# An antibody Fv against an FAD/NAD(P)-binding protein

A lysine, the second of two in a row on a surface loop, is the most distinctive residue of this site. It belongs to the target, an FAD/NAD(P)-binding domain-containing protein from Alicyclobacillaceae. All structures and binding outcomes here are computational estimates, and none has been measured.

Target sequence: MDVLIIGGGVAGLSCALYTRKAGMKTLVLDQQKSQISQVKAVFNYPGVAQPISGDQWLSEARQQVTQLGGEIVTATVTGFTTKDRPYTVQTEDGQSYTAPYLVLAVNLGYELLTKHDFTLSVNEHVPSKKIRYVNETSFDGKTPYEGIYVAGLLANVPSQSVIAAGQGAFVGVQIASDFLQKPFMWHD

Starting antibody: VH: EVQLVESGAEVKKPGSSVKVSCKASGGTFSKAEYSWVRQAPGQGLEWMGGIYPEYGYINYAQKFQGRVTITADRSTSTVYMELSGLRSEDTAVYYCAREDDDDYDEETTLWGRGTLVTVSS VL: QSVLTQPPSASGTPGQRVTISCSGSSSDIDYNEVYWYQQLPGTAPKLLIYRDDKRPSGVPDRFSGSKSGTSASLAISGLRSEDEADYYCATEDLFDIPKVFGGGTKLTVL

This is the structural model for those sequences.
């Protein structure tokens, strides 16, 4: 694999779409706990004029990724490495995956991050104080570990699906640009 | 060590208002969530609303919307809950609770001793 | 309009394992954090379990939390007479401030 994406929500799938368009071997490890699944009708996503359910939005996004040759596996991640590239991800079923690019696109179970020297702060765009972001990251999702990025709420963005999709796509474009050693652009 | 000191018991007439205070000491006041939870005699816990003073976020349970006002005074490290239009069924112990999860790996929830508000004619 | 349902009572004898259930919707249980509180007679509640299955410092490991789908459970192993109390589950929204409490379970130690 060229890219491992932990999290199959809006940001993770948006990232995967762009890394696949760039020709990168992309695997999404989906824990099937995206908050958009609770939305019965999506009204707040430009371009979705006839509201669809959050589950249908996810199903269609997954289909876009798989139609471009991306892989999506249902798995619970139990650990990952940060010391040396390529990075290894471990899952609860004992499987192991390795890639030089790793994307952290989770908004639950922050224990996975805190045991790997990531420090977290409250995402001040979300009132609950329950949602965290990785300290000193911004919209570009870059972390101190070369080739490791954060996507979605972990990048301290507001809790809006369209923002998560845009930031996830930006991470994907950056990874693709680094992989290709030139600016990546997807124009149809 | 954080401590919560609530105001004393009150006896109120129907139709009046009550304002209960909760003073926090020994910690960082603003970086915690403060909730008001009541318990009528022999009954369960009922969340009324909460405030996160650092960012100014406030929310109320729908049952109390329009009757409850929660405020915070950073200069005195005090959270207030005011309930208006009191009825006999508002007779309860009113707890403040402070939830601190600044360290993701160790949460604490601290409860005050409670303030008895009795509504009687 | 969230509702968390607990059995109104539970009982056990010293040394036994007792479980207390908490049922709700998927949006209340699966997608939110579940907390458990112990209320000894005449006292304020005390945090037993946070974020589904975590114990604060000072809570014995014979108390454990778990959840699956639309249900959460508090388990008490090695039951003791001092465990006789009311137990409340609660959910905390990941994105907003509101909390929902269950109706409570009165645990009797026989």
């Amino acid at each position: 694999m060229d890219v491992l994406i932990i999290g199959g929500g809006v940001a993770g799938l948006s990232c995967a779409l762009y890394t696949r368009k760039a020709g990168m071997k992309t695997l999404v490890l989906d824990q099937q706990k995206s908050q958009i699944s609770q939305v019965k009708a999506v009204f707040n996503y430009p371009g979705v004029a006839q509201p669809i359910s959050g589950d249908q939005w996810l199903s269609e996004a997954r289909q876009q990724v798989t139609q471009l040759g991306g892989e999506i596996v249902t798995a619970t991640v139990t650990g990952f490495t940060t010391k040396d590239r390529p990075y290894t991800v471990q899952t609860e079923d004992g499987q192991s995956y390795t890639a030089p690019y790793l994307v952290l696109a989770v908004n639950l179970g922050y224990e996975l991050l805190t045991k790997h020297d990531f420090t977290l702060s409250v995402n001040e765009h979300v009132p609950s104080k329950k949602i965290r972001y990785v300290n000193e990251t911004s919209f570009d999702g870059k972390t101190p570990y070369e080739g490791i990025y954060v996507a979605g709420l972990l990048a301290n963005v507001p809790s809006q699906s369209v923002i998560a999709a845009g930031q996830g796509a930006f991470v994907g474009v950056q990874i693709a640009s680094d992989f290709l050693q030139k600016p990546f652009m997807w124009h149809d | 060590e954080v401590q919560l000191v609530e105001s004393g018991a009150e006896v109120k007439k129907p139709g009046s208002s009550v304002k209960v205070s909760c003073k926090a000491s020994g910690g960082t006041f603003s970086k915690a969530e403060y909730s008001w939870v009541r318990q009528a005699p022999g009954q369960g816990l009922e969340w009324m609303g909460g405030i996160y003073p650092e960012y100014g976020y406030i929310n109320y349970a729908q049952k109390f919307q329009g009757r409850v006002t929660i405020t915070a005074d950073r200069s005195t490290s005090t959270v207030y809950m005011e309930l208006s239009g009191l009825r006999s069924e508002d007779t309860a112990v009113y707890y403040c609770a402070r939830e601190d999860d600044d360290d993701y790996d160790e949460e604490t929830t601290l409860w005050g001793r409670g303030t008895l508000v009795t509504v009687s004619s | 309009q969230s509702v968390l349902t607990q059995p109104p009572s539970a009982s056990g004898t010293p040394g036994q394992r007792v479980t207390i259930s908490c049922s709700g919707s998927s949006s209340d249980i699966d997608y939110n954090e579940v907390y458990w509180y112990q209320q000894l007679p005449g006292t304020a509640p005390k945090l037993l379990i946070y974020r589904d299955d975590k114990r604060p410092s000072g809570v014995p490991d014979r108390f454990s939390g778990s959840k699956s789908g639309t249900s959460a459970s508090l388990a008490i192993s090695g039951l003791r007479s001092e465990d006789e109390a009311d137990y409340y589950c609660a959910t905390e929204d990941l994105f907003d401030i509101p909390k929902v409490f269950g109706g409570g379970t009165k645990l009797t130690v026989l």

Numbering runs sequentially along each chain. The lysine is target K130, which starts out in salt bridges with heavy-chain E99 and light-chain E33 and E92. Each variant is made from, and compared with, the working design, the best one so far.

## 1. Heavy-chain Y55->R

Does Y55->R in CDR-H2 reduce affinity for the target? No, predicted affinity increases. The tyrosine only rests against target E124. Arginine keeps that contact and adds a hydrogen bond to the backbone of target N123, so a long, flexible donor seems to suit this acidic spot. R55 enters the working design.

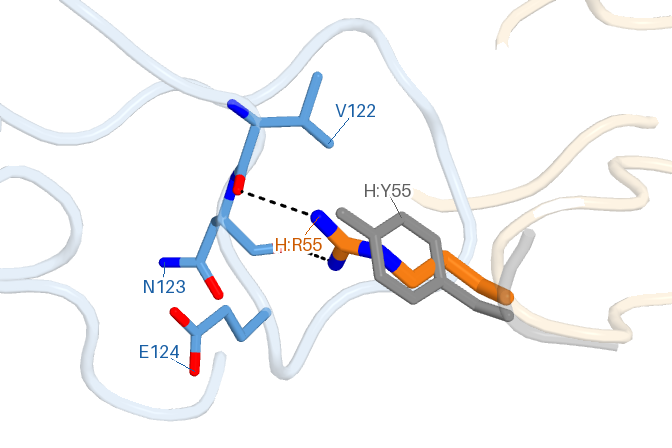
Heavy-chain Y55->R beside target V122, N123 and E124, with the old side chain gray, the new one orange and target residues blue. Throughout, dashed lines are the polar contacts of just the one model drawn; the text counts only contacts that most of the models share.

## 2. Heavy-chain R55->Y and Y104->W

Are R55->Y and Y104->W, the latter in CDR-H3, deleterious to binding? Yes, severely so in the prediction, and the pair is dropped. Y104 lies against target Y110, E111 and R132 and hydrogen-bonds to the Y110 backbone, but the variant cannot be placed reliably on the target. Since Y55 merely restores the starting residue, suspicion falls on the bulky tryptophan.

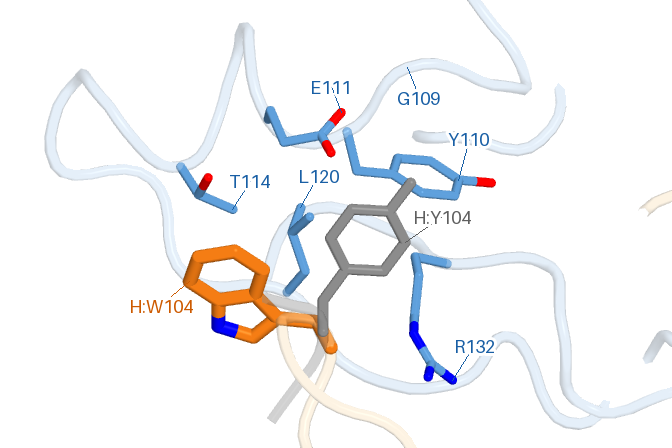
Heavy-chain Y104->W near target Y110, E111 and R132.

## 3. Heavy-chain Y57->F and light-chain R51->P

What is the verdict on Y57->F in CDR-H2 with R51->P in CDR-L2? Predicted to be strongly detrimental, so neither stays. Phenylalanine keeps the tyrosine's contacts with target V126 and P127. Proline gives up the salt bridge to target E111 and may distort its own loop. That makes it the likelier culprit, though the pairing leaves this unproven.

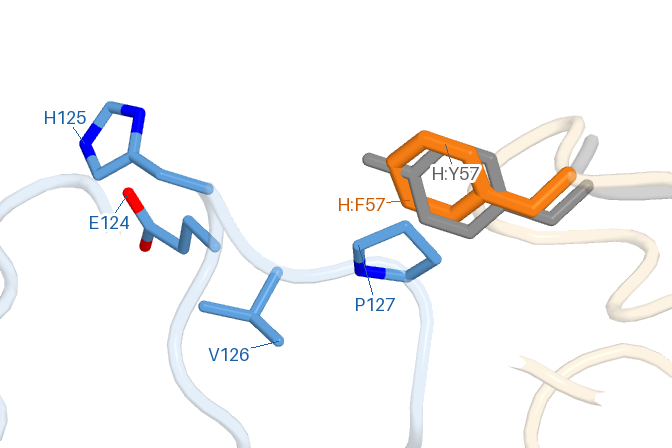
Heavy-chain Y57->F beside target V126 and P127.

## 4. Heavy-chain Y104->F and D105->Y

Which binds more strongly, the working design or a variant with Y104->F and D105->Y in CDR-H3? The working design is predicted to, and it stands. Without the hydroxyl, residue 104 loses its hydrogen bond to target Y110 and shifts toward T114 and L120. Y105 loses the aspartate's hydrogen bond to target T114 and finds no lasting partner. Either loss could matter.

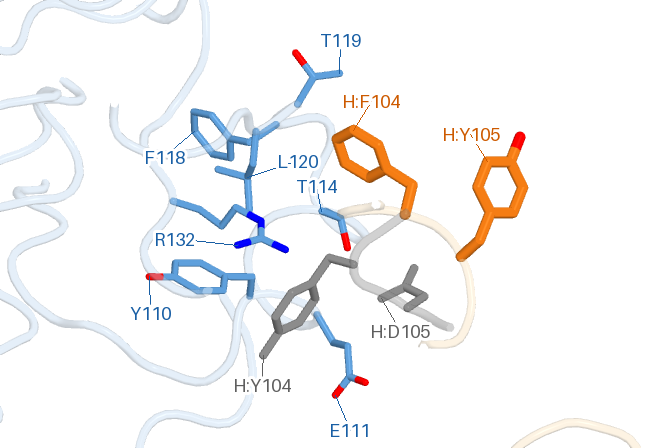
Heavy-chain Y104->F and D105->Y near target Y110, T114 and L120.

## 5. Light-chain L94->S and F95->N

Does the variant with L94->S and F95->N in CDR-L3 lose affinity? Yes, the predicted loss is large, and it is discarded. L94 touches target L108 and K130, while F95 nestles among Q35, V126, I131, L153 and S159. With small polar replacements, no dependable binding arrangement emerges, suggesting that this pair provides a hydrophobic anchor.

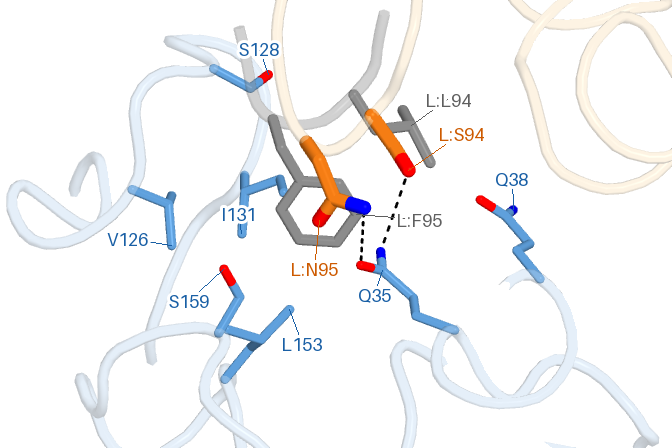
Light-chain L94->S and F95->N near target V126, I131 and L153.

## 6. Heavy-chain R55->K and Y104->L

Do R55->K and Y104->L reduce affinity? Yes, modelled affinity decreases, and both are set aside. Lysine keeps the positive charge but loses the bond to the target N123 backbone and only grazes E124. Leucine contacts target Y110 and L120 but cannot supply the tyrosine's hydrogen bond. This variant does not separate the two effects.

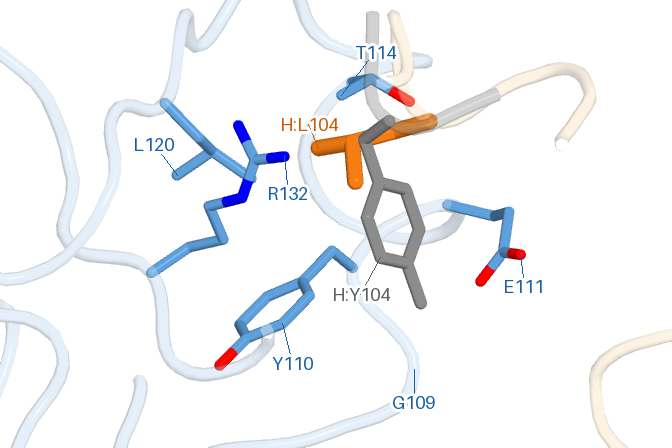
Heavy-chain Y104->L near target Y110, L120 and R132.

## 7. Heavy-chain D101->N and Y104->I

Are D101->N and Y104->I in CDR-H3 deleterious? No, together they are predicted to be advantageous, and both join the working design. Asparagine trades a salt bridge with target K129 for a hydrogen bond to its backbone. Isoleucine fits against target Y110, T114 and R132, showing that the tyrosine's hydrogen bond can be spared here. Heavy-chain Y52 also gains a hydrogen bond to target E124. Neither mutation can be credited alone.

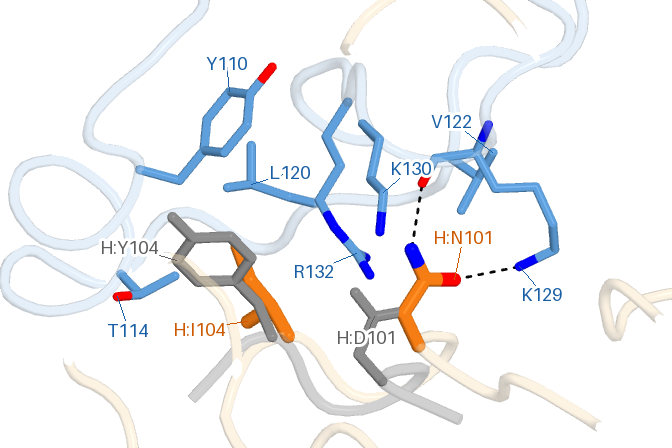
Heavy-chain D101->N and Y104->I near target Y110, T114, K129 and R132.

## 8. Heavy-chain Y52->D and light-chain E33->K

What is the verdict on Y52->D in CDR-H2 with E33->K in CDR-L1? Highly detrimental in the model, so the working design is unchanged. Aspartate forms a salt bridge with target K129 but forfeits the tyrosine's contacts with E124. The light-chain charge reversal removes a salt bridge to target K130 and may repel it. The new ion pair apparently cannot repay these losses.

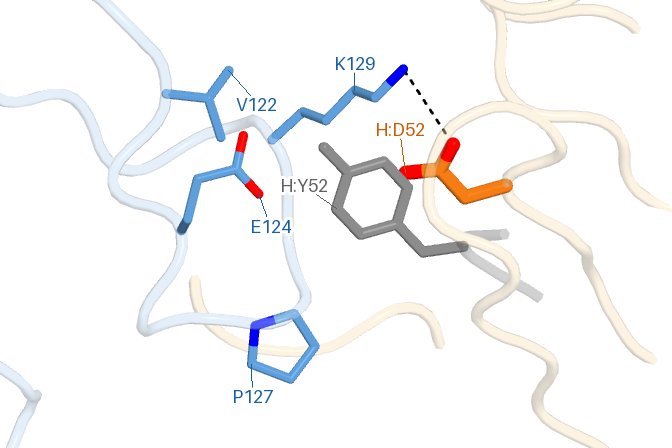
Heavy-chain Y52->D near target E124 and K129.

## 9. Light-chain P56->A

Which binds more strongly, the P56->A variant or the working design? Neither; they look equivalent in the prediction, and P56 stays. This CDR-L2 position makes no persistent target contact with either side chain.

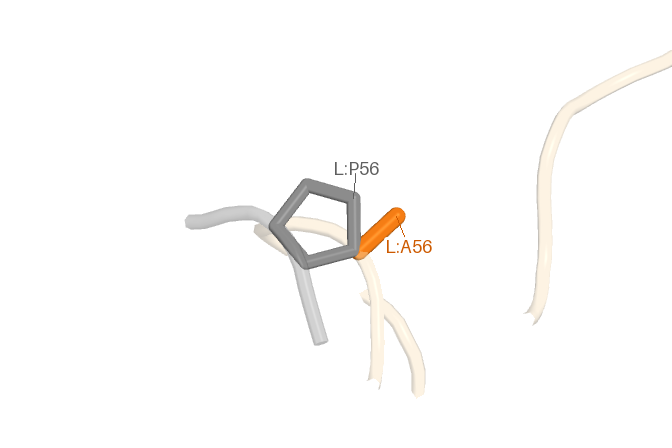
Light-chain P56->A, with no target residue close enough to draw.

## 10. Heavy-chain I58->T

Does the I58->T variant lose affinity? No, computed affinity is preserved, and I58 remains. Neither residue engages the target from this CDR-H2 position. Nearby, heavy-chain R55 gains a salt bridge to target E124 as Y57 loses its bond to that residue's backbone, with no clear net effect.

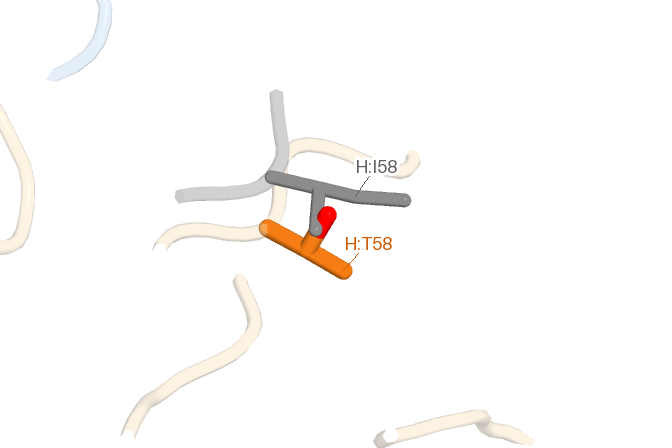
Heavy-chain I58->T, with no target residue within drawing range.

## 11. Heavy-chain Y57->L and E99->L

Do Y57->L and E99->L, the latter in CDR-H3, reduce affinity? Yes, predicted affinity falls sharply, and neither is kept. L57 still meets target P127 but loses the hydrogen bond to the E124 backbone, and heavy-chain Y52 lets go of E124 too. L99 surrenders the salt bridge to target K130 and only brushes K129. Nonpolar side chains may be poor partners for these polar groups.

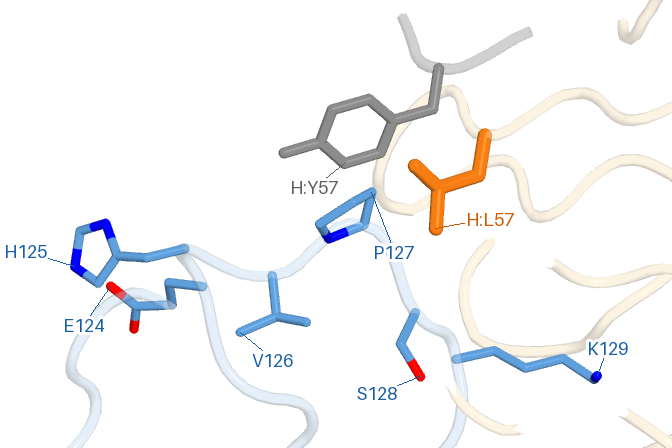
Heavy-chain Y57->L beside target E124, V126 and P127.

## 12. Light-chain K99->I

Is K99->I in CDR-L3 deleterious? No, it is predicted to be neutral and is not adopted. Neither lysine nor isoleucine holds a contact with the target, which probably explains why removing the charge matters so little.

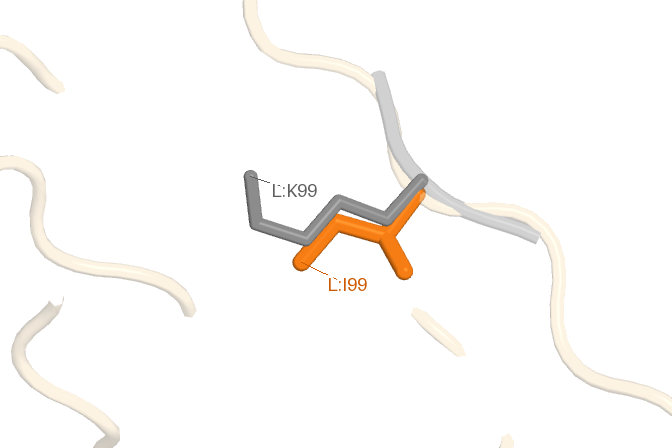
Light-chain K99->I, with no target residue near enough to show.

## 13. Heavy-chain I104->L

What is the verdict on I104->L? Neutral in the model, so I104 stays. Leucine keeps the contacts with target Y110 and R132 and loses the one with T114. Either aliphatic shape seems acceptable, hinting that the setback in variant 6 came from K55 or depended on residue 101 still being aspartate.

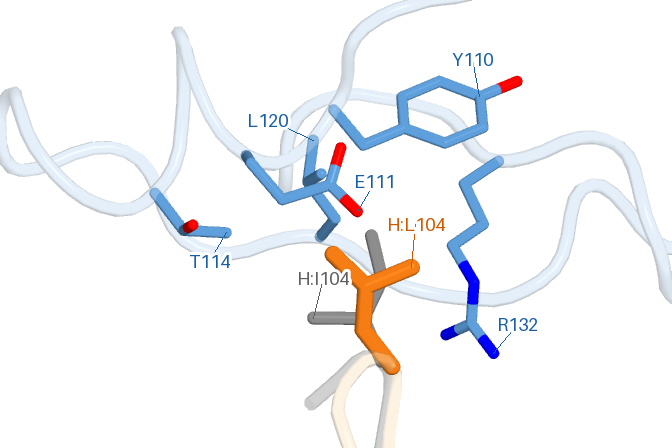
Heavy-chain I104->L near target Y110, T114 and R132.

## 14. Heavy-chain N101->S

Which binds more strongly, the N101->S variant or the working design? They are predicted to be about equal, and N101 is retained. Serine loses the contacts with target K129, while its backbone still hydrogen-bonds to R132. The asparagine side chain therefore seems dispensable.

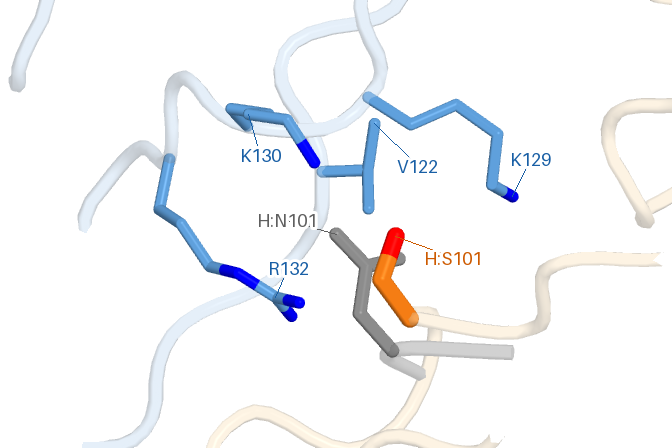
Heavy-chain N101->S near target K129 and R132.

## 15. Light-chain Y35->H and I97->K

Does the variant with Y35->H in CDR-L1 and I97->K in CDR-L3 lose affinity? Yes, predicted affinity drops, and the pair is left behind. The shorter histidine scarcely reaches target K130, to which tyrosine hydrogen-bonds. K97 loses only a glancing contact with target P127. The missing hydrogen bond is the more plausible cause, although it is not isolated.

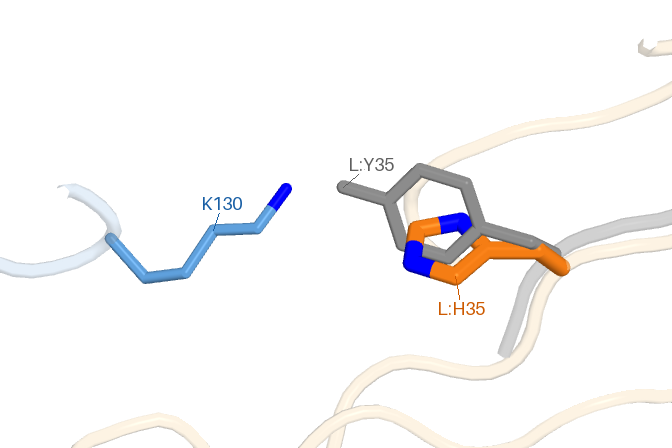
Light-chain Y35->H beside target K130.

## 16. Heavy-chain E33->V and E99->R

Do E33->V in CDR-H1 and E99->R reduce affinity? No, predicted affinity increases, and both enter the working design. Valine settles against target K129, which the glutamate only skims. Arginine gives up the salt bridge to target K130 and puts a like charge beside it, but lies along that lysine and hydrogen-bonds to the S128 backbone.

Heavy-chain D102 also gains a salt bridge to target K129. The improved fit may outweigh the repulsion, perhaps because light-chain glutamates still balance K130. Each mutation's share is unknown.

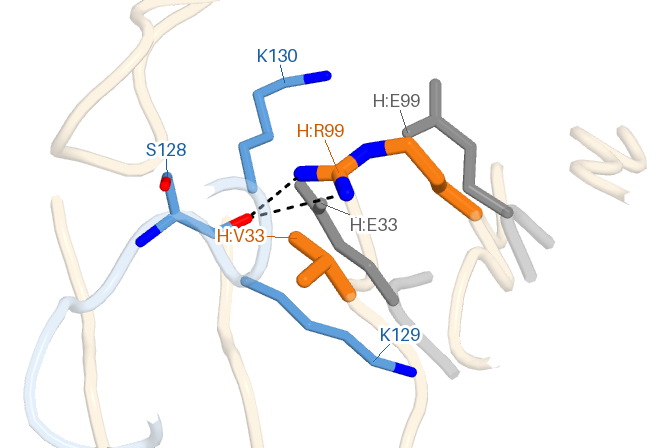
Heavy-chain E33->V and E99->R near target S128, K129 and K130.

## 17. Light-chain D30->N

Is D30->N in CDR-L1 deleterious? No, its computed effect is neutral, and D30 stays. Asparagine loses the salt bridge to target K33, but the backbone hydrogen bond to that residue survives. The charge seems to add little here.

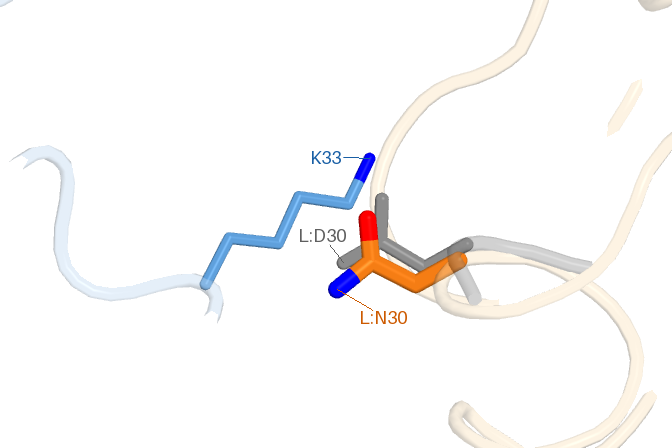
Light-chain D30->N beside target K33.

## The final design

Variant 16 is the best overall, with a confidently modelled interface and far better predicted binding than the start. It carries heavy-chain E33->V, Y55->R, E99->R, D101->N and Y104->I.

Final antibody: VH: EVQLVESGAEVKKPGSSVKVSCKASGGTFSKAVYSWVRQAPGQGLEWMGGIYPERGYINYAQKFQGRVTITADRSTSTVYMELSGLRSEDTAVYYCARRDNDDIDEETTLWGRGTLVTVSS VL: QSVLTQPPSASGTPGQRVTISCSGSSSDIDYNEVYWYQQLPGTAPKLLIYRDDKRPSGVPDRFSGSKSGTSASLAISGLRSEDEADYYCATEDLFDIPKVFGGGTKLTVL

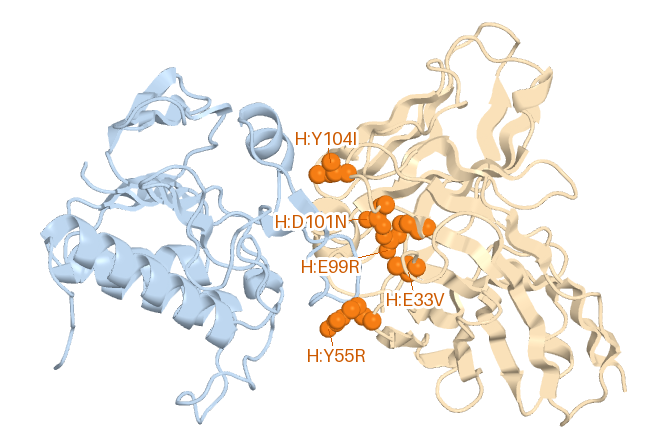
The final complex, with the target pale blue, the binder pale orange and side chains that differ from the start as orange spheres.

## What this target wants

The predictions favor a binder that grips the target loop from E124 to I131. Light-chain L94 and F95 supply hydrophobic bulk, with F95 against target V126, I131 and L153. Light-chain E33, E92 and Y35 offer target K130 negative charge and a hydroxyl. Around target E124, the favored heavy-chain residues are long hydrogen-bond donors: Y52, R55 and Y57.

Charge matching alone is a poor guide. The predictions favor heavy-chain V33 and R99 as a pair beside the target's lysines, offering close contact and a backbone hydrogen bond. Near target Y110 and R132, heavy-chain 104 accepts isoleucine or leucine, while 101 accepts asparagine or serine.

The predictions argue against making the CDR-L3 anchor small and polar, and against tryptophan at heavy-chain 104. Stripping light-chain partners from target K130, replacing heavy-chain Y52 or Y57, and putting proline at light-chain 51 also look risky, though each is tested only alongside another mutation. Single mutations at positions that do not touch the target bring no predicted gain.